The target is a GIY-YIG nuclease family protein from an Acetobacteraceae bacterium, possibly a single domain of it. Its binding site spans helices and neighbouring loops, and mixes nonpolar side chains with acidic ones.

Target sequence: MSEYVYFLKDAEKELMKIGISKEPLAEAKSLPVKIDLEASRVLPFPDKMMAEAVMEELVHFLKAFEHGENTGWYTTEAKDDLLGQAEQLGITVEPLLQ

The starting design is an 81-residue minibinder: SEELRRFNARLTDRVRRFNAAESGESAVRVLGEIDDLLREAIEAERRDPAFVHFVRIVRKIRAALAELILERYGIEIPPPN

This is the structural model for those sequences.
Amino acid sequence: MSEYVYFLKDAEKELMKIGISKEPLAEAKSLPVKIDLEASRVLPFPDKMMAEAVMEELVHFLKAFEHGENTGWYTTEAKDDLLGQAEQLGITVEPLLQ
Amino acid sequence: SEELRRFNARLTDRVRRFNAAESGESAVRVLGEIDDLLREAIEAERRDPAFVHFVRIVRKIRAALAELILERYGIEIPPPN
Repeated sequence: MSEYVYFLKDAEKELMKIGISKEPLAEAKSLPVKIDLEASRVLPFPDKMMAEAVMEELVHFLKAFEHGENTGWYTTEAKDDLLGQAEQLGITVEPLLQ
Repeated sequence: SEELRRFNARLTDRVRRFNAAESGESAVRVLGEIDDLLREAIEAERRDPAFVHFVRIVRKIRAALAELILERYGIEIPPPN
């Protein structure tokens, strides 16, 4: 079963949440904010260990875009850089809605 | 780059084979293949700086797998050169 690094776009604010889940669509629906499902993306991995290693590297450069301390939320201006880095690394970027 | 995509596919394959390993011997063999991939990625970094990030990812994964091998099989793996 795949583990996903998810990028969930807030539907109303210029914010996105980054995290790991086996069921990113369910995760998006569980949040107390409305998520733009069509703008949201996921990166599939074979397990949590690989997902964590990739996520740590991708977010390592996003400190300046944090929205709050250790919330997992970032400003969306980092989205294109982050997704571009994932594509440069050869990682498949998939829409949340398949 | 297409080279990085191929490296990533190789890494994914190795992680899946580690997850399927049923013995310490096969798990250690897979870790050796990841060390080979790491050496190749370090060399590729001279041609493509994007490999810096891939190398860091592989090092994190290698460390986690070495810990799992010790935990599951009692086999101590030295760090890579």

Binder helix 1 runs past target P46, D47, M49, M50, L89 and G90, while helix 3 meets target M49, M50, A53, V54, E57, F61 and L89. All structures and binding effects described here are computed, not measured. Each step alters the incumbent, the best design so far, and is judged against it.

In the first step, V15->Q, R56->D and A64->L leave a binder predicted to be weaker. Binder Q15 gains a hydrogen bond to target D47 but gives up valine's contact with M49, while L64 touches M49 as alanine did. Binder R56 formed a salt bridge with target E57, and D56 puts a negative charge beside that glutamate. Repulsion is a plausible cause, although the changes are not tested separately.

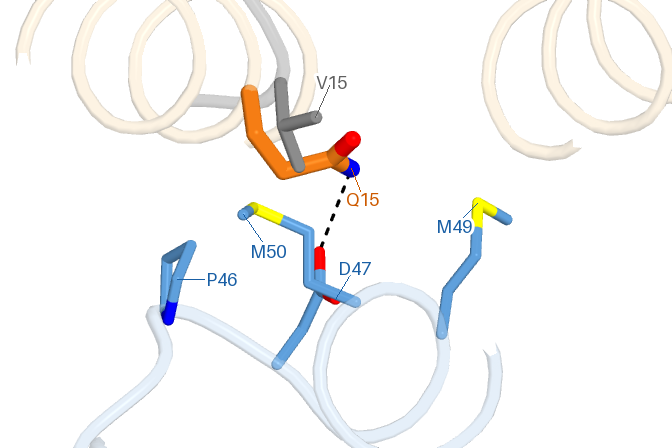
V15->Q near target P46, D47, M49 and M50, with the old side chain gray, the new one orange and target residues blue. Dashes in these pictures mark polar contacts in a single prediction; the description keeps to bonds found in a majority of the models.

Next, one change is made to helix 1: R5->Q. The predicted outcome is a decline in binding. Both side chains rest against target G90, so the contacts do not explain the difference. The starting design remains the incumbent.

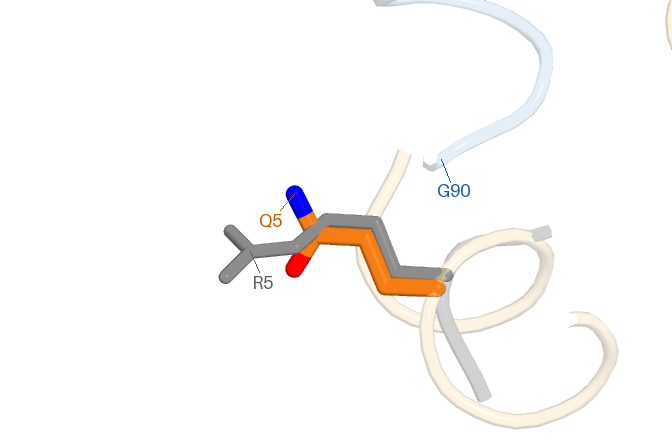
R5->Q beside target G90.

Per the model, L65->K probably boosts affinity for the target. Leucine at this helix 3 position touched only target M49. Lysine keeps that contact and adds a salt bridge to D47, a pairing that suits its long hydrocarbon stem and charged tip. Nearby, binder K60 gains a salt bridge to target E56, binder I57 reaches target A53, and binder L68 meets M49 as V15 and I61 leave it. K65 is carried forward.

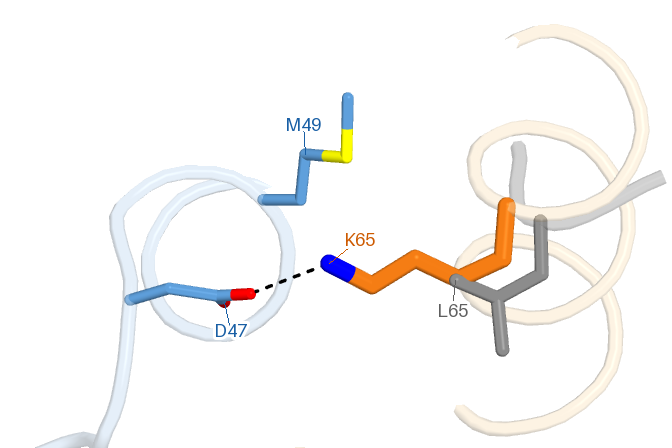
L65->K with target D47 and M49.

What I57->K is predicted to do to binding is weaken it greatly. Binder I57 lay against target A53, V54 and E57, whereas lysine retains only V54. Binder H53 also loses its hydrogen bond to target E57 and its contact with L89, and binder R56 no longer lies against that glutamate. Despite the acid nearby, this position appears to need nonpolar bulk more than positive charge.

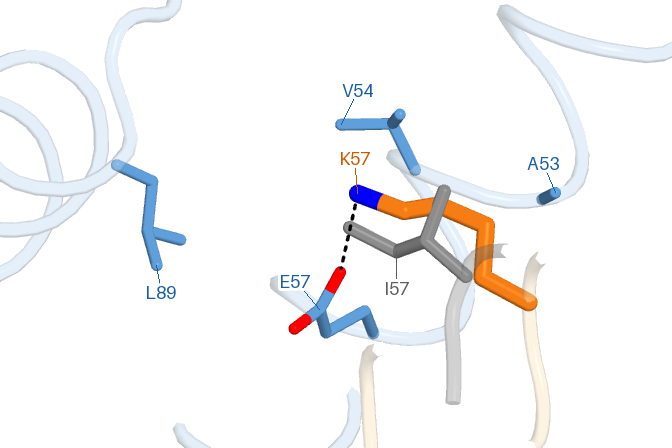
I57->K with target A53, V54, E57 and L89.

If S1->T, L4->F and R56->A were made, binding would probably be compromised. Binder position 1 only grazes target E87 and Q88 either way, and F4 adds Q88 to leucine's contact with L89. The hydrogen bond from binder N8 moves from the backbone of target L89 to that of G90. The clearest loss, and a possible cause, is the salt bridge from binder R56 to target E57, which alanine cannot make.

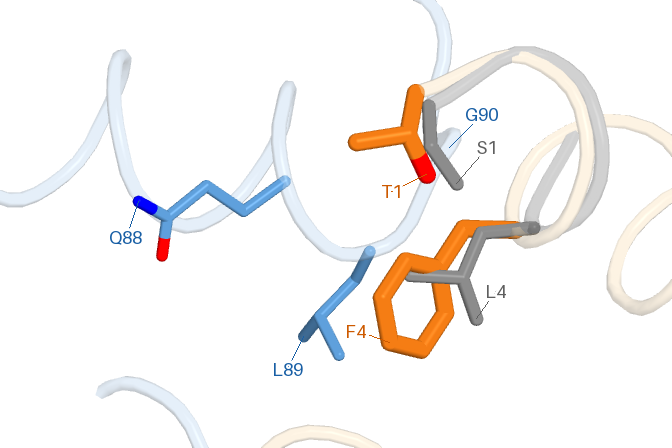
L4->F and S1->T near target Q88, L89 and G90.

With N8->W, L11->P and I57->F in place, the binder is predicted to bind far less readily. The model cannot place it reliably, so the new contacts are unknown. In the incumbent, N8 bonds to the backbone of target L89, L11 covers target M50, and I57 sits against target A53, V54 and E57. Proline may disrupt helix 1, and the large rings may not fit.

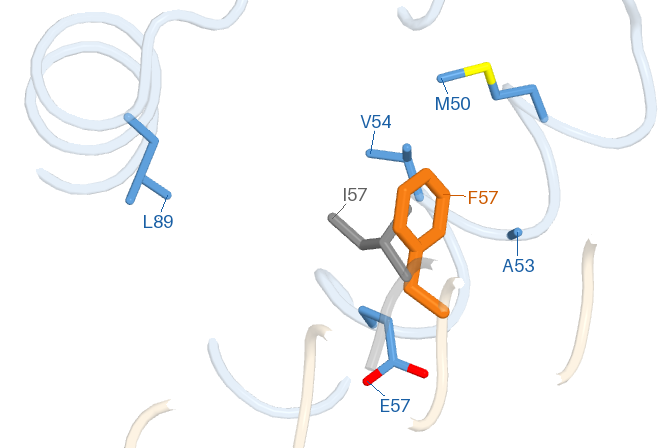
I57->F with target M50, A53, V54, E57 and L89.

R5->L and N19->R together leave a weaker binder in the prediction. Binder L5 still touches target G90. Binder R19 trades asparagine's hydrogen bond to target D47 for bonds to the backbone of M1 and P46, while binder N8 loses its bond to target L89. Placing a positive residue near an acid evidently does not guarantee a salt bridge.

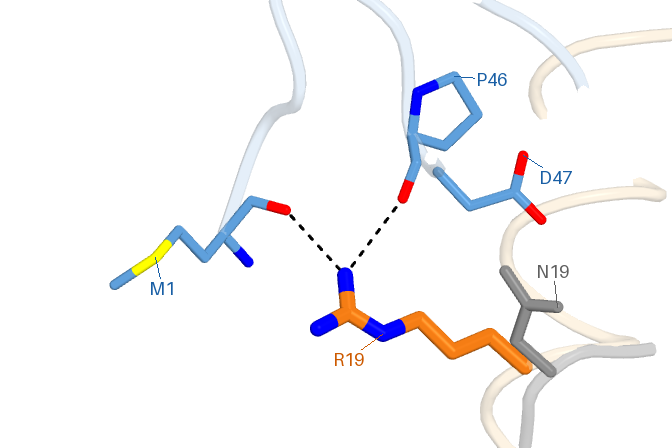
N19->R with target M1, P46 and D47.

Three changes are then made to the binder: L4->W, N8->P and A64->P. The computed outcome is a decline in binding. The new residues still touch target L89, G90 and M49, respectively, but P8 cannot donate asparagine's hydrogen bond. Binder R5 also leaves target G90, and binder V15 leaves M50. Proline lacks the amide hydrogen that a helix relies on, so both helices may be strained.

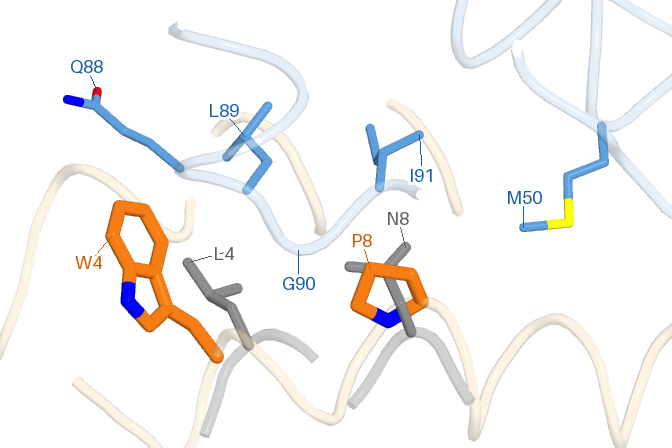
N8->P and L4->W near target M50, Q88, L89, G90 and I91.

According to the model, N19->K with H53->K probably does little to alter affinity. Binder K19 bonds to the backbone of target P46 instead of to D47, which binder V15 now touches. Binder H53 donated or accepted a hydrogen bond at target E57 and lay against F61 and L89, whereas K53 only skims them. The contacts do not show why this costs so little. The incumbent stays.

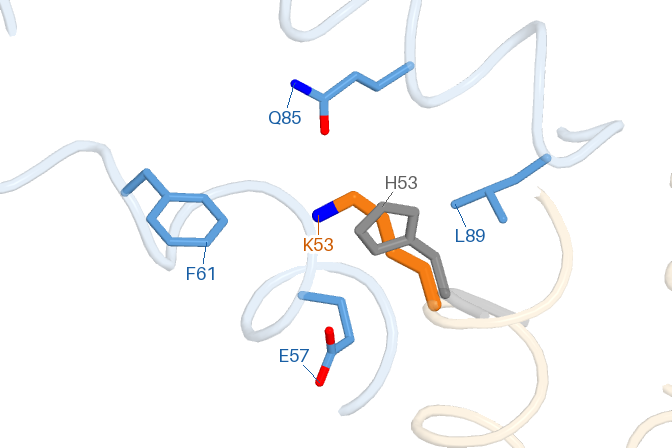
H53->K with target E57, F61, Q85 and L89.

The predicted effect of L4->F, N19->R and R56->Q on binding is to weaken it severely. No dependable arrangement of the complex emerges. The changes replace the binder leucine against target L89, the asparagine bonded to target D47 and the arginine paired with target E57. Disturbing these separate anchors at once may be too much, but their shares cannot be assigned.

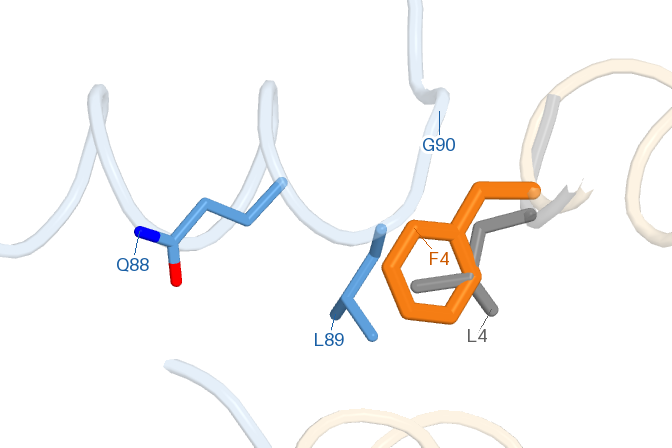
L4->F near target Q88, L89 and G90.

If L4->H and K65->Y were made, binding would probably be improved. Binder H4 touches target Q88 as well as L89, although binder H53 loses L89. Binder Y65 keeps the contact with target M49 and replaces the salt bridge to D47 with a hydrogen bond. Like lysine, tyrosine offers a nonpolar body and a polar tip, which may be what this spot favors. Both changes enter the incumbent, with the credit undivided.

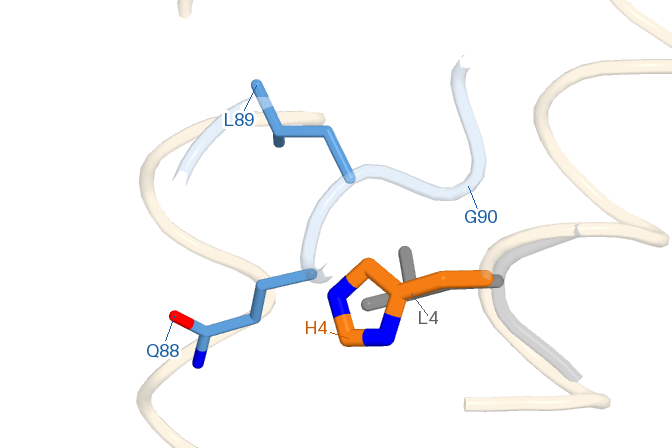
L4->H with target Q88, L89 and G90.

Carrying I61->E and L68->I, the binder is expected to bind the target much less readily. Binder position 68 touches target M49 either way. Binder E61 retains isoleucine's contacts with target M50 and A53 and adds a hydrogen bond to the M50 backbone, but it brings negative charge close to D47. Repulsion and the cost of removing water from a carboxylate probably outweigh the new bond.

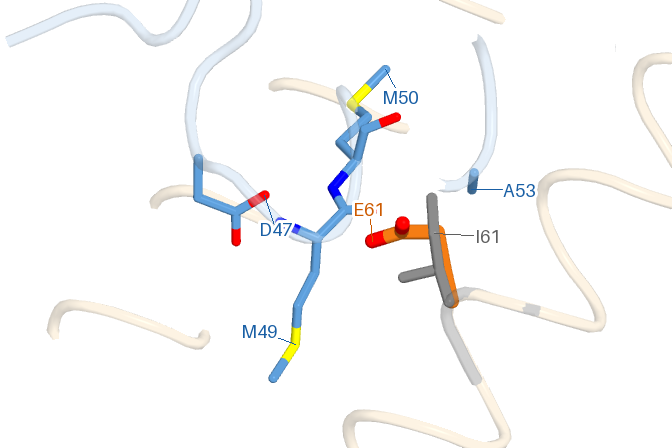
I61->E with target D47, M49, M50 and A53.

L11->F and Y65->M leave the binder far weaker, by prediction. Binder F11 meets target M50 as leucine did, but binder I61 shifts from M50 to M49. Binder M65 holds no lasting contact with the target, giving up both M49 and the hydrogen bond to D47. Binder V15 and N19 also stop lying against D47. The loosening around that aspartate may explain the drop, though the larger F11 could contribute.

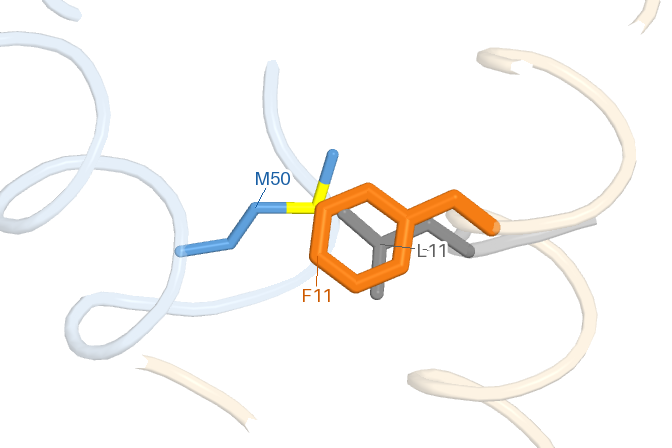
L11->F against target M50.

Another set of changes is made: R5->Q, A64->K and Y65->L. The modelled outcome is a decline in binding. Binder Q5 stays against target G90, and K64 and L65 both touch target M49, but leucine cannot hydrogen-bond to D47. Binder K60 also loses its salt bridge to target E56. This fits a preference for a polar tip at position 65, although R5->Q was already unfavorable alone.

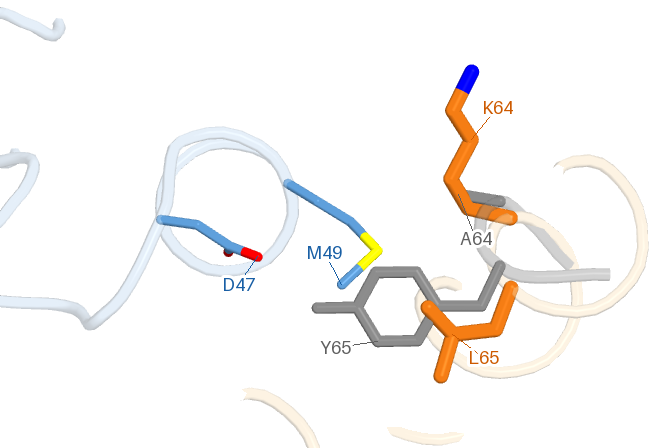
Y65->L and A64->K with target D47 and M49.

Per the model, R5->Y, A50->S and F54->W probably raise affinity. Binder Y5 keeps the contact with target G90, and binder position 50 stays at the fringe. Binder F54 only brushed target L89, whereas W54 lies against M50, L89 and I91 and hydrogen-bonds to the L89 backbone. Tryptophan's broad ring and NH donor make it the likeliest contributor, though it is not tested alone. Binder H53 also regains target L89. All three changes are carried forward.

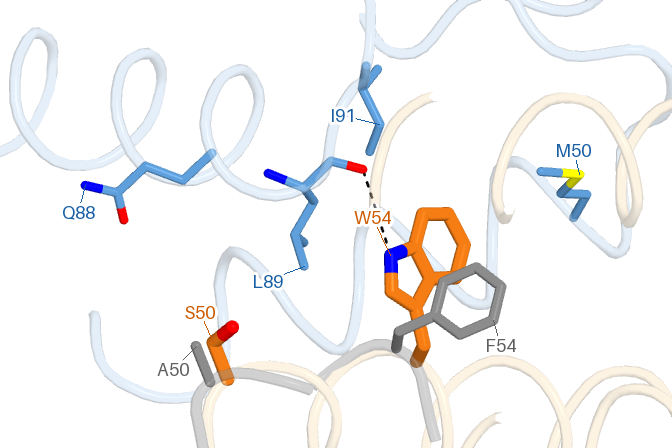
F54->W and A50->S with target M50, Q88, L89 and I91.

What R56->S and K60->W do to predicted binding is weaken it sharply, and the binder's position becomes uncertain. In the incumbent, binder R56 pairs with target E57, while binder K60 pairs with target E56 and touches A53. Neither replacement can form a salt bridge, so the acidic side of this target helix presumably loses its partners.

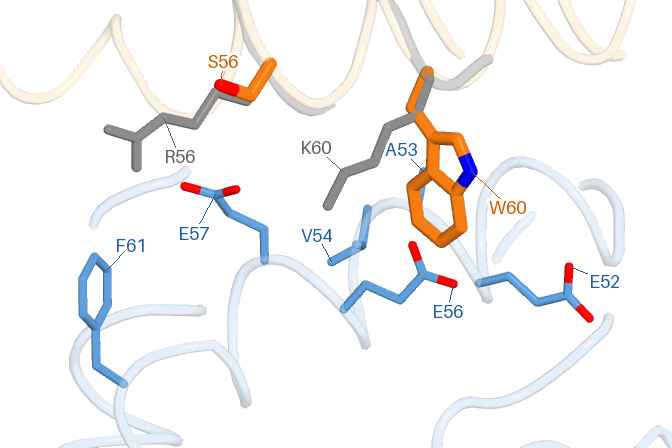
K60->W and R56->S, laid onto the earlier design's pose, with target E52, A53, V54, E56, E57 and F61.

If L11->M were made, binding would probably be almost untouched. Binder M11 makes only glancing contact with target M50, but binder V15 picks up that residue, perhaps compensating. Binder N8 regains target G90 while H53 loses L89. The incumbent keeps its leucine.

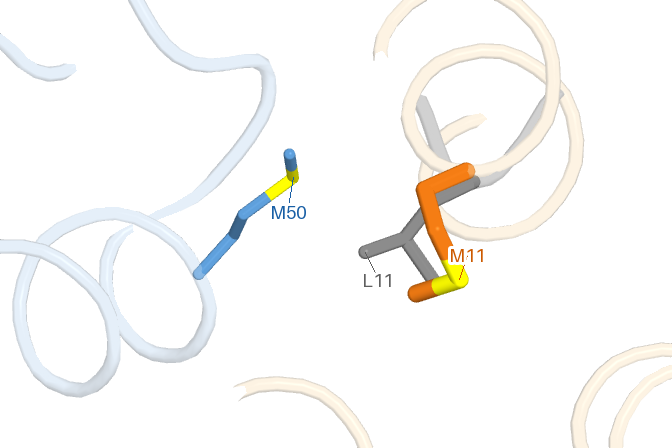
L11->M beside target M50.

The best design overall carries L4->H, R5->Y, A50->S, F54->W and L65->Y. Its interface is modelled with confidence, and it is predicted to bind far better than the starting design.

Final sequence: SEEHYRFNARLTDRVRRFNAAESGESAVRVLGEIDDLLREAIEAERRDPSFVHWVRIVRKIRAAYAELILERYGIEIPPPN

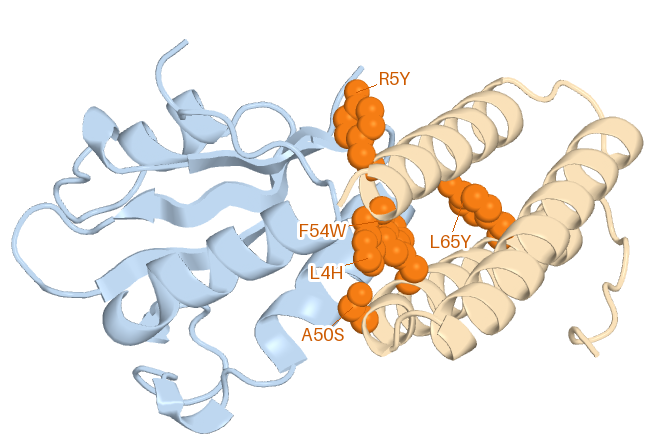
The whole final complex, with the target pale blue, the binder pale orange and the side chains that differ from the start as orange spheres.

The predictions favor a nonpolar centre with polar partners at its edges. Isoleucines at binder positions 57 and 61 cover target M50, A53 and V54, with leucine or methionine acceptable at binder position 11. Tryptophan at binder position 54 suits the patch formed by target M50, L89 and I91. Beside it, the best design sets H4 and Y5 against target L89 and G90, and N8 bonds to the backbone of G90.

At the acidic edges, the predictions favor keeping binder R56 and K60 opposite target E57 and E56. Binder position 65 does best with a long side chain, such as tyrosine or lysine, that can lie along target M49 and offer a polar tip to D47. The contacts of binder N19 and H53 appear more negotiable.

The designs that fare poorly suggest avoiding acidic residues near target D47 or E57, charge at binder positions 57 and 61, proline within the binding helices, and glutamine at binder position 5. Most of these changes are tested only in combination, so the firmest predicted lessons are the isolated ones: isoleucine over lysine at position 57, lysine over leucine at 65, and arginine over glutamine at 5.